The target, a methylated-DNA-[protein]-cysteine S-methyltransferase DNA binding domain-containing protein from candidate bacterial phyla: MPVDSFSERVIRVIGKIPKGKAATYGQIAAMVYSPRAARMVGQVLRHLPRRMTAPWHRVINSKGMISIENLNVPKPEQARRLQEEGIAVSFRDGNYWVDLKKYLWNPK

The starting binder, a 115-residue nanobody numbered sequentially rather than by an antibody scheme: QVQLQESGGGLVQAGGSLRLSCAASGSIANADWITWYRQAPGKQREWVATMLKSGRTNYASSVEGRFTLSRDNAKNTVYLQMNSLKPEDTAVYYCNLVRNFKSYWGQGTQVTVSS

The target site is mostly helical, with an acidic edge at Asp4 and Glu8 beside a largely hydrophobic patch around Ile11, Leu48, Pro49 and Met52. The binder's Trp33 in CDR1 lies against target Ser7, Val44, His47 and Leu48, while its framework Trp47 covers target Pro49, Arg51 and Met52. CDR2 faces target Glu8 and Met52, and CDR3 meets the stretch from Met40 to His47. All structures and binding outcomes here are computed, not measured.

## Trial 1: L52D and S54Y

Are L52D and S54Y worth making together? Probably not; binding is predicted to fall sharply from the starting design. In CDR2, Leu52 rests against target Glu8, and Ser54 hydrogen-bonds to the same residue. The variant cannot be placed reliably on the target. Aspartate may repel the glutamate and tyrosine may crowd it, but their effects cannot be separated.

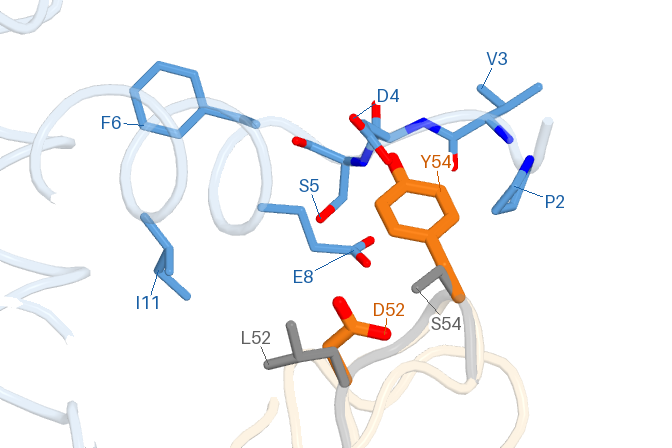
L52D and S54Y overlaid on the earlier pose near target Asp4, Glu8 and Ile11, with old side chains gray, new ones orange and target residues blue. The close-ups each come from a single predicted structure, whose polar contacts are dashed; the description keeps to bonds found in a majority of the models.

## Trial 2: S54A

What does S54A mean for binding? Greatly reduced binding is predicted, with no dependable pose. Alanine is small like the binder's Ser54 but lacks its hydroxyl. Crowding is therefore unlikely, and the result suggests that the side-chain hydrogen bond to target Glu8 helps anchor CDR2.

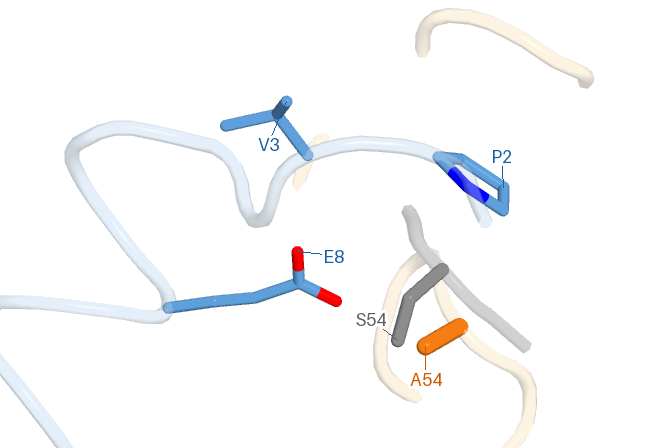
S54A beside target Pro2, Val3 and Glu8.

## Trial 3: T35I

Is T35I an upgrade or a downgrade? A large predicted downgrade. Thr35 in CDR1 only grazes target Pro49, and the isoleucine variant has no convincing placement. So faint a contact does not explain the loss, though a larger side chain without a hydroxyl might disturb the binder's own packing.

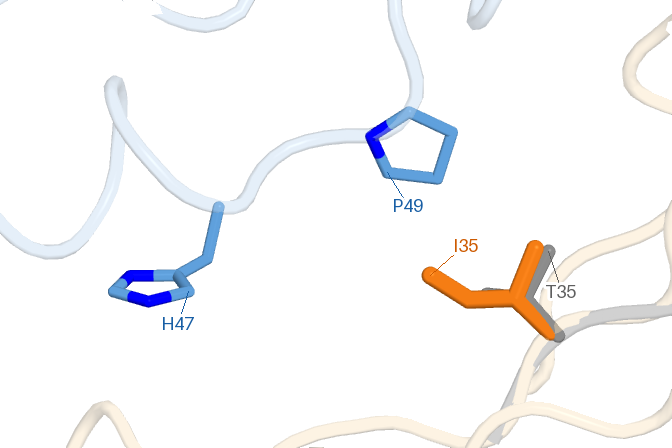
T35I overlaid on the earlier pose near target His47 and Pro49.

## Trial 4: S54R

Should I expect S54R to leave binding intact, or change it? Expect a change, much for the worse. Arginine could in principle pair with target Glu8, yet no reliable pose emerges. Its long side chain may not fit where the binder's short serine makes its hydrogen bond. The starting design remains the best design so far.

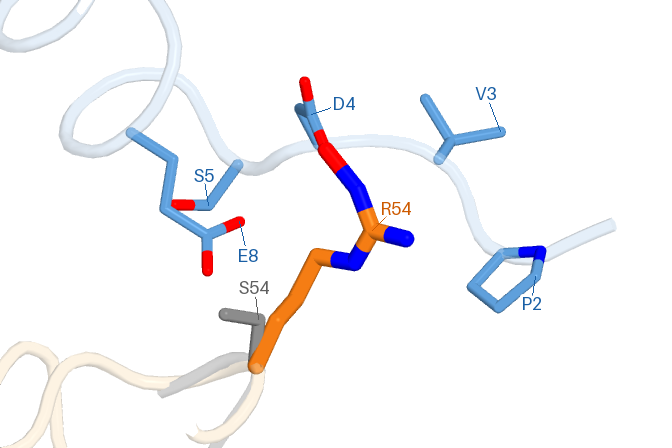
S54R near target Asp4, Ser5 and Glu8.

## Trial 5: F101Y

Is F101Y worth making? Probably, yes. A gain in binding is predicted, and this becomes the best design so far. In CDR3, Phe101 touches target Met40, Gln43 and Val44 and has a backbone hydrogen bond to target His47. Tyr101 keeps only Met40 and Gln43, and binder Val98 also loses touch with His47.

The gains appear in CDR2. Binder Leu52 reaches target Met52, and binder Arg56, which starts near the like-charged target Arg12, forms salt bridges with target Asp4 and Glu8. The added hydroxyl may favor a shifted seating that matches these charges better.

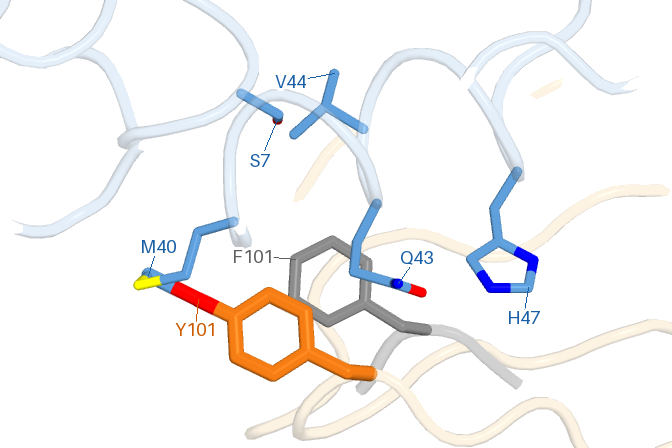
F101Y among target Met40, Gln43, Val44 and His47.

## Trial 6: N58H

What is the binding consequence of N58H? Essentially unaltered binding is predicted, so Asn58 stays. Both asparagine and histidine at this CDR2 position lean on target Met52. The imidazole ring seems to fit without offering anything beyond what the amide provides.

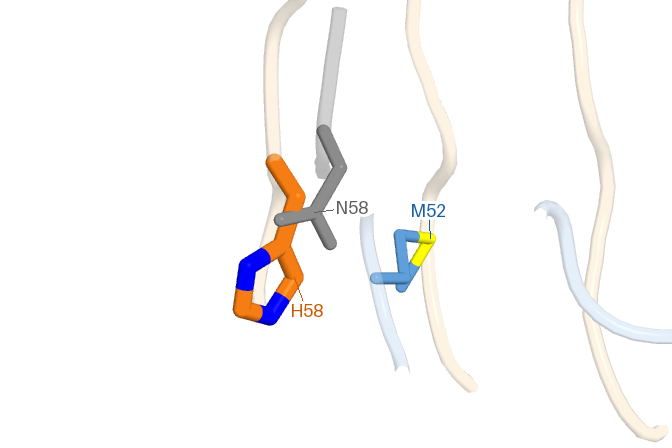
N58H next to target Met52.

## Trial 7: L52F and S54D

Do L52F and S54D make an upgrade or a downgrade? A steep downgrade in predicted binding. Binder Leu52 contacts target Glu8 and Met52, and Ser54 hydrogen-bonds to that glutamate; the variant has no trustworthy pose. Aspartate would replace a hydrogen-bond donor with a repelling charge. That fits the other losses at position 54, although this pair does not isolate it.

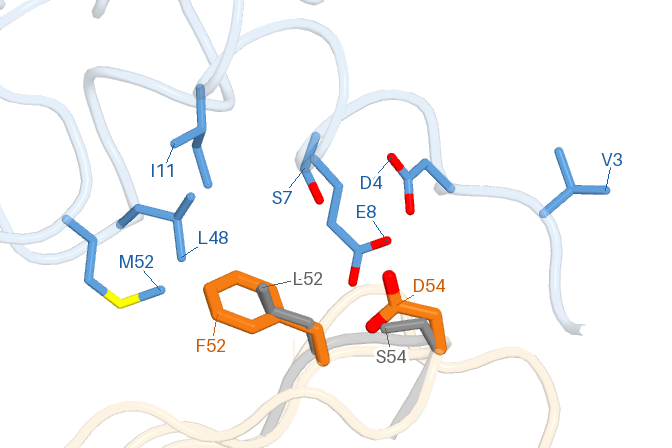
L52F and S54D overlaid on the earlier pose near target Glu8, Ile11, Leu48 and Met52.

## Trial 8: W33F and L52F

Should W33F with L52F leave binding intact, or change it? Change it for the better, by prediction, and both join Tyr101 in the best design so far. The smaller Phe33 keeps tryptophan's contacts with target Ser7, His47 and Leu48 but gives up Val44. Phe52 keeps leucine's contacts with target Glu8 and Met52 and adds Ser7, Ile11 and Leu48.

Elsewhere, binder Tyr37 meets target Pro49, binder Arg56 settles against target Glu8, and binder Val98 regains target His47. Trimming one ring may make room for the other to cover the hydrophobic patch, but neither substitution can be credited alone.

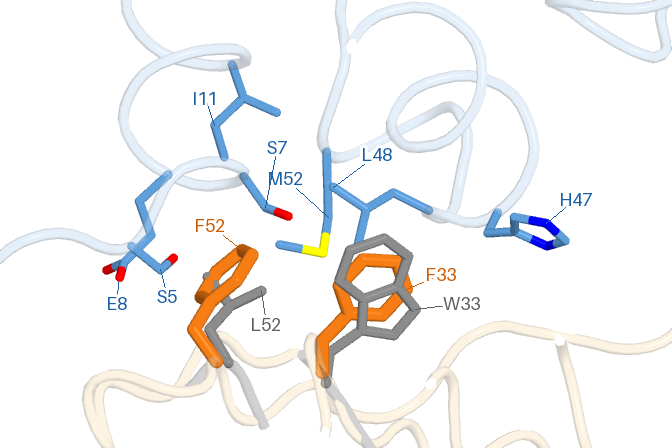
W33F and L52F among target Ser7, Glu8, Ile11, His47, Leu48 and Met52.

## Trial 9: F33M and R56A

Is it worth combining F33M with R56A? Probably not; a large fall in binding is predicted, and the pose becomes uncertain. The binder loses both the ring lying on target Ser7, His47 and Leu48 and the positive charge paired with target Asp4 and Glu8. Either loss could matter.

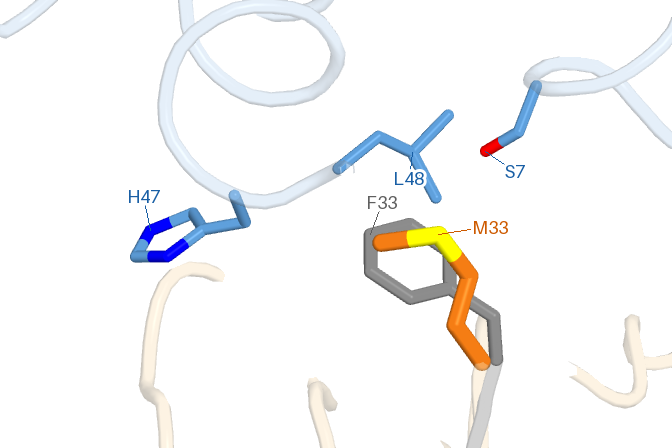
F33M overlaid on the earlier pose near target Ser7, His47 and Leu48.

## Trial 10: F33I and F52G

What do F33I and F52G do to binding? They are predicted to reduce it severely, leaving no credible pose. Both binder phenylalanines touch target Ser7 and Leu48. Branched isoleucine cannot reproduce a flat ring, and glycine has no side chain, so the pair probably hollows out the middle of the interface.

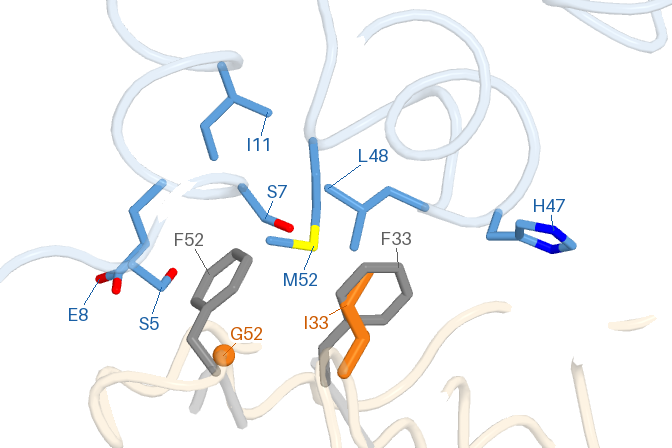
F33I and F52G overlaid on the earlier pose near target Ser7, Ile11, His47 and Leu48.

## Trial 11: F33M

Is F33M alone an upgrade or a downgrade? A major predicted downgrade, even with binder Arg56 present. Met33 retains target His47 but loses Ser7 and Leu48. Binder Phe52 loses those same two residues, and Arg56 no longer presses against target Glu8. This suggests that a rigid ring at position 33 supports neighboring contacts in a way flexible methionine cannot.

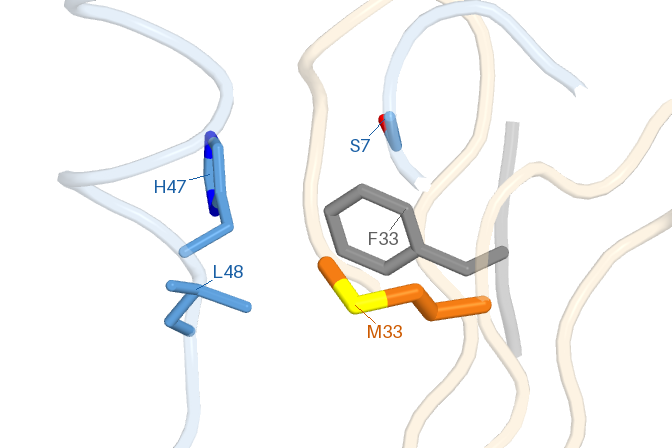
F33M beside target Ser7, His47 and Leu48.

## Trial 12: F52T

Should I expect F52T to preserve binding, or change it? Expect much weaker binding. The binder's Phe52 spans target Ser7, Glu8, Ile11, Leu48 and Met52, whereas the variant finds no well-defined position. Threonine is probably too short and too polar to cover that surface.

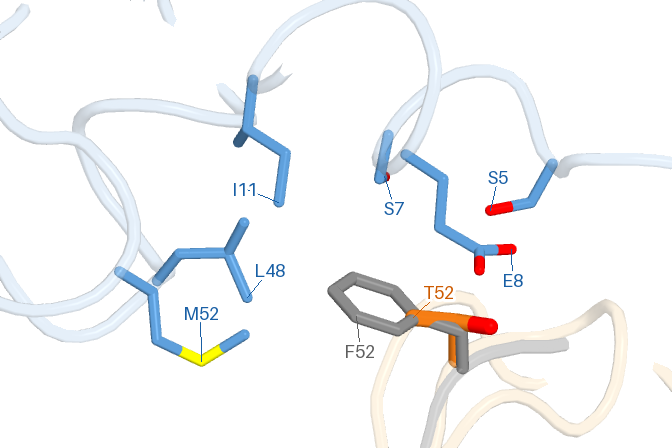
F52T overlaid on the earlier pose near target Glu8, Ile11, Leu48 and Met52.

## Trial 13: Y101S

Is Y101S worth it? Not for binding; little change is expected, and Tyr101 stays. Serine in this CDR3 position keeps the contact with target Gln43 and drops Met40, so the ring appears dispensable. Serine and tyrosine share a hydroxyl that phenylalanine lacks, hinting that polarity helps, although the contacts do not show how.

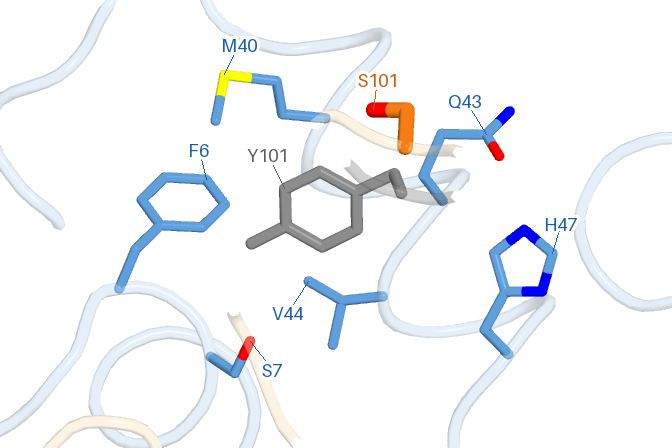
Y101S near target Met40, Gln43 and Val44.

## Trial 14: F52L and R56A

How does binding respond to F52L with R56A? Strongly reduced binding is predicted, and the variant cannot be positioned with confidence. Leucine at binder position 52 covers less of the target in the earlier designs, and alanine cannot form Arg56's salt bridges to target Asp4 and Glu8. Both changes may contribute.

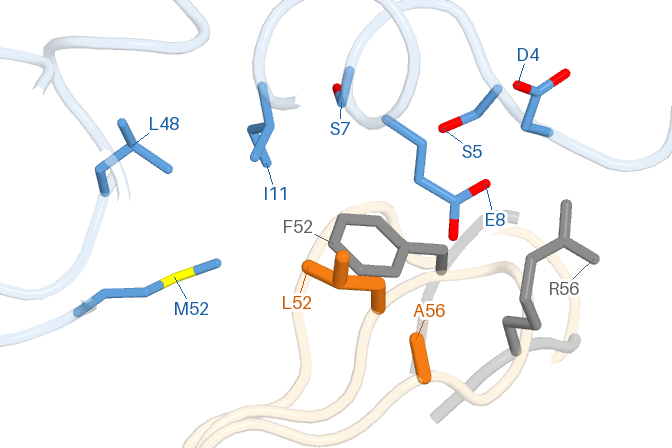
F52L and R56A near target Asp4, Glu8, Ile11 and Met52.

## Trial 15: T50I and S103Y

Is T50I with S103Y an upgrade or a downgrade? A large downgrade is predicted. In CDR2, Ile50 adds target Leu48 to threonine's contact with Met52. In CDR3, Tyr103 lies against target His47, which serine only brushes. New hydrogen bonds link binder Asp32 to target Ser7 and binder Tyr37 to the His47 backbone.

However, binder Phe33 and Val98 both lose His47, and Tyr37 leaves target Pro49. The added bulk may displace packing that matters more than the new contacts, though which substitution is responsible is unclear.

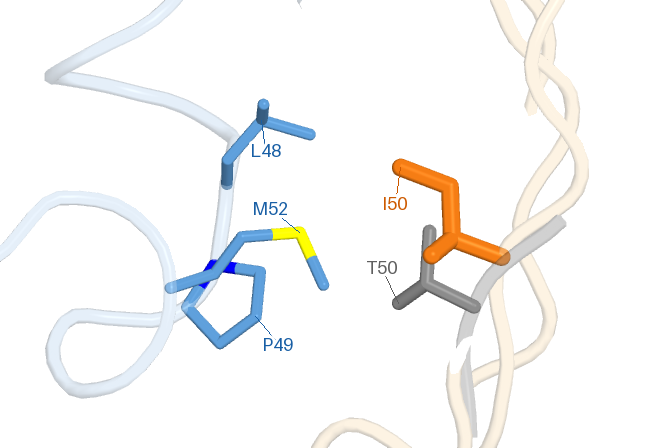
T50I beside target Leu48, Pro49 and Met52.

## Trial 16: F52K

Should F52K leave binding intact, or change it? The prediction is a change far for the worse, with no settled pose. Lysine might seem suited to target Glu8, but the binder's Phe52 also covers target Ile11, Leu48 and Met52. Losing the ring and placing a charge against that nonpolar surface is probably costly.

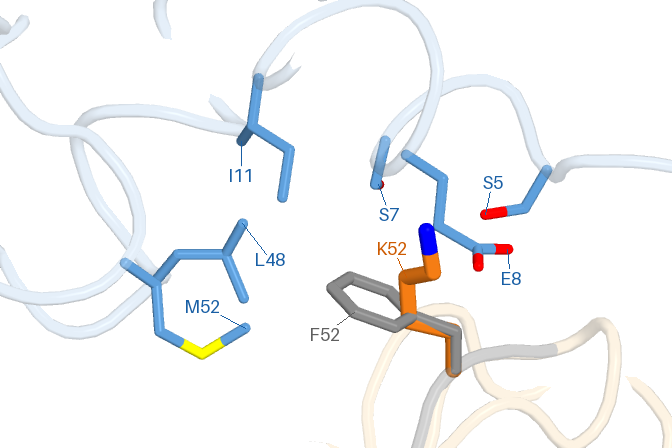
F52K overlaid on the earlier pose near target Glu8, Ile11, Leu48 and Met52.

## The resulting design

The best design overall carries W33F, L52F and F101Y: QVQLQESGGGLVQAGGSLRLSCAASGSIANADFITWYRQAPGKQREWVATMFKSGRTNYASSVEGRFTLSRDNAKNTVYLQMNSLKPEDTAVYYCNLVRNYKSYWGQGTQVTVSS

It is predicted to bind far better than the starting design, with moderate confidence in the modelled interface.

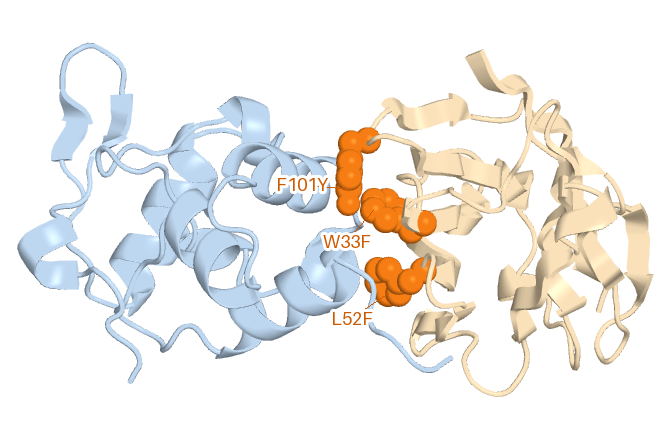
The final complex, with the target pale blue, the binder pale orange and the side chains from W33F, L52F and F101Y as orange spheres.

## What does this target want from a binder?

The predictions favor an aromatic pair at binder positions 33 and 52, with two phenylalanines sharing target Ser7 and Leu48 and reaching out to His47, Ile11 and Met52. At the acidic edge, they favor a small hydrogen-bond donor, binder Ser54, facing target Glu8. Binder Arg56 also looks worth keeping for its salt bridges, although it is never replaced on its own. Around this center, binder Tyr37, Trp47, Thr50 and Val98 cover target His47, Pro49 and Met52.

Binder position 58 accepts asparagine or histidine, and position 101 does about as well with serine as with tyrosine. The predictions argue against replacing Ser54, removing the ring at 33, putting a small or charged residue at 52, and adding bulk through Ile35 or through Ile50 with Tyr103.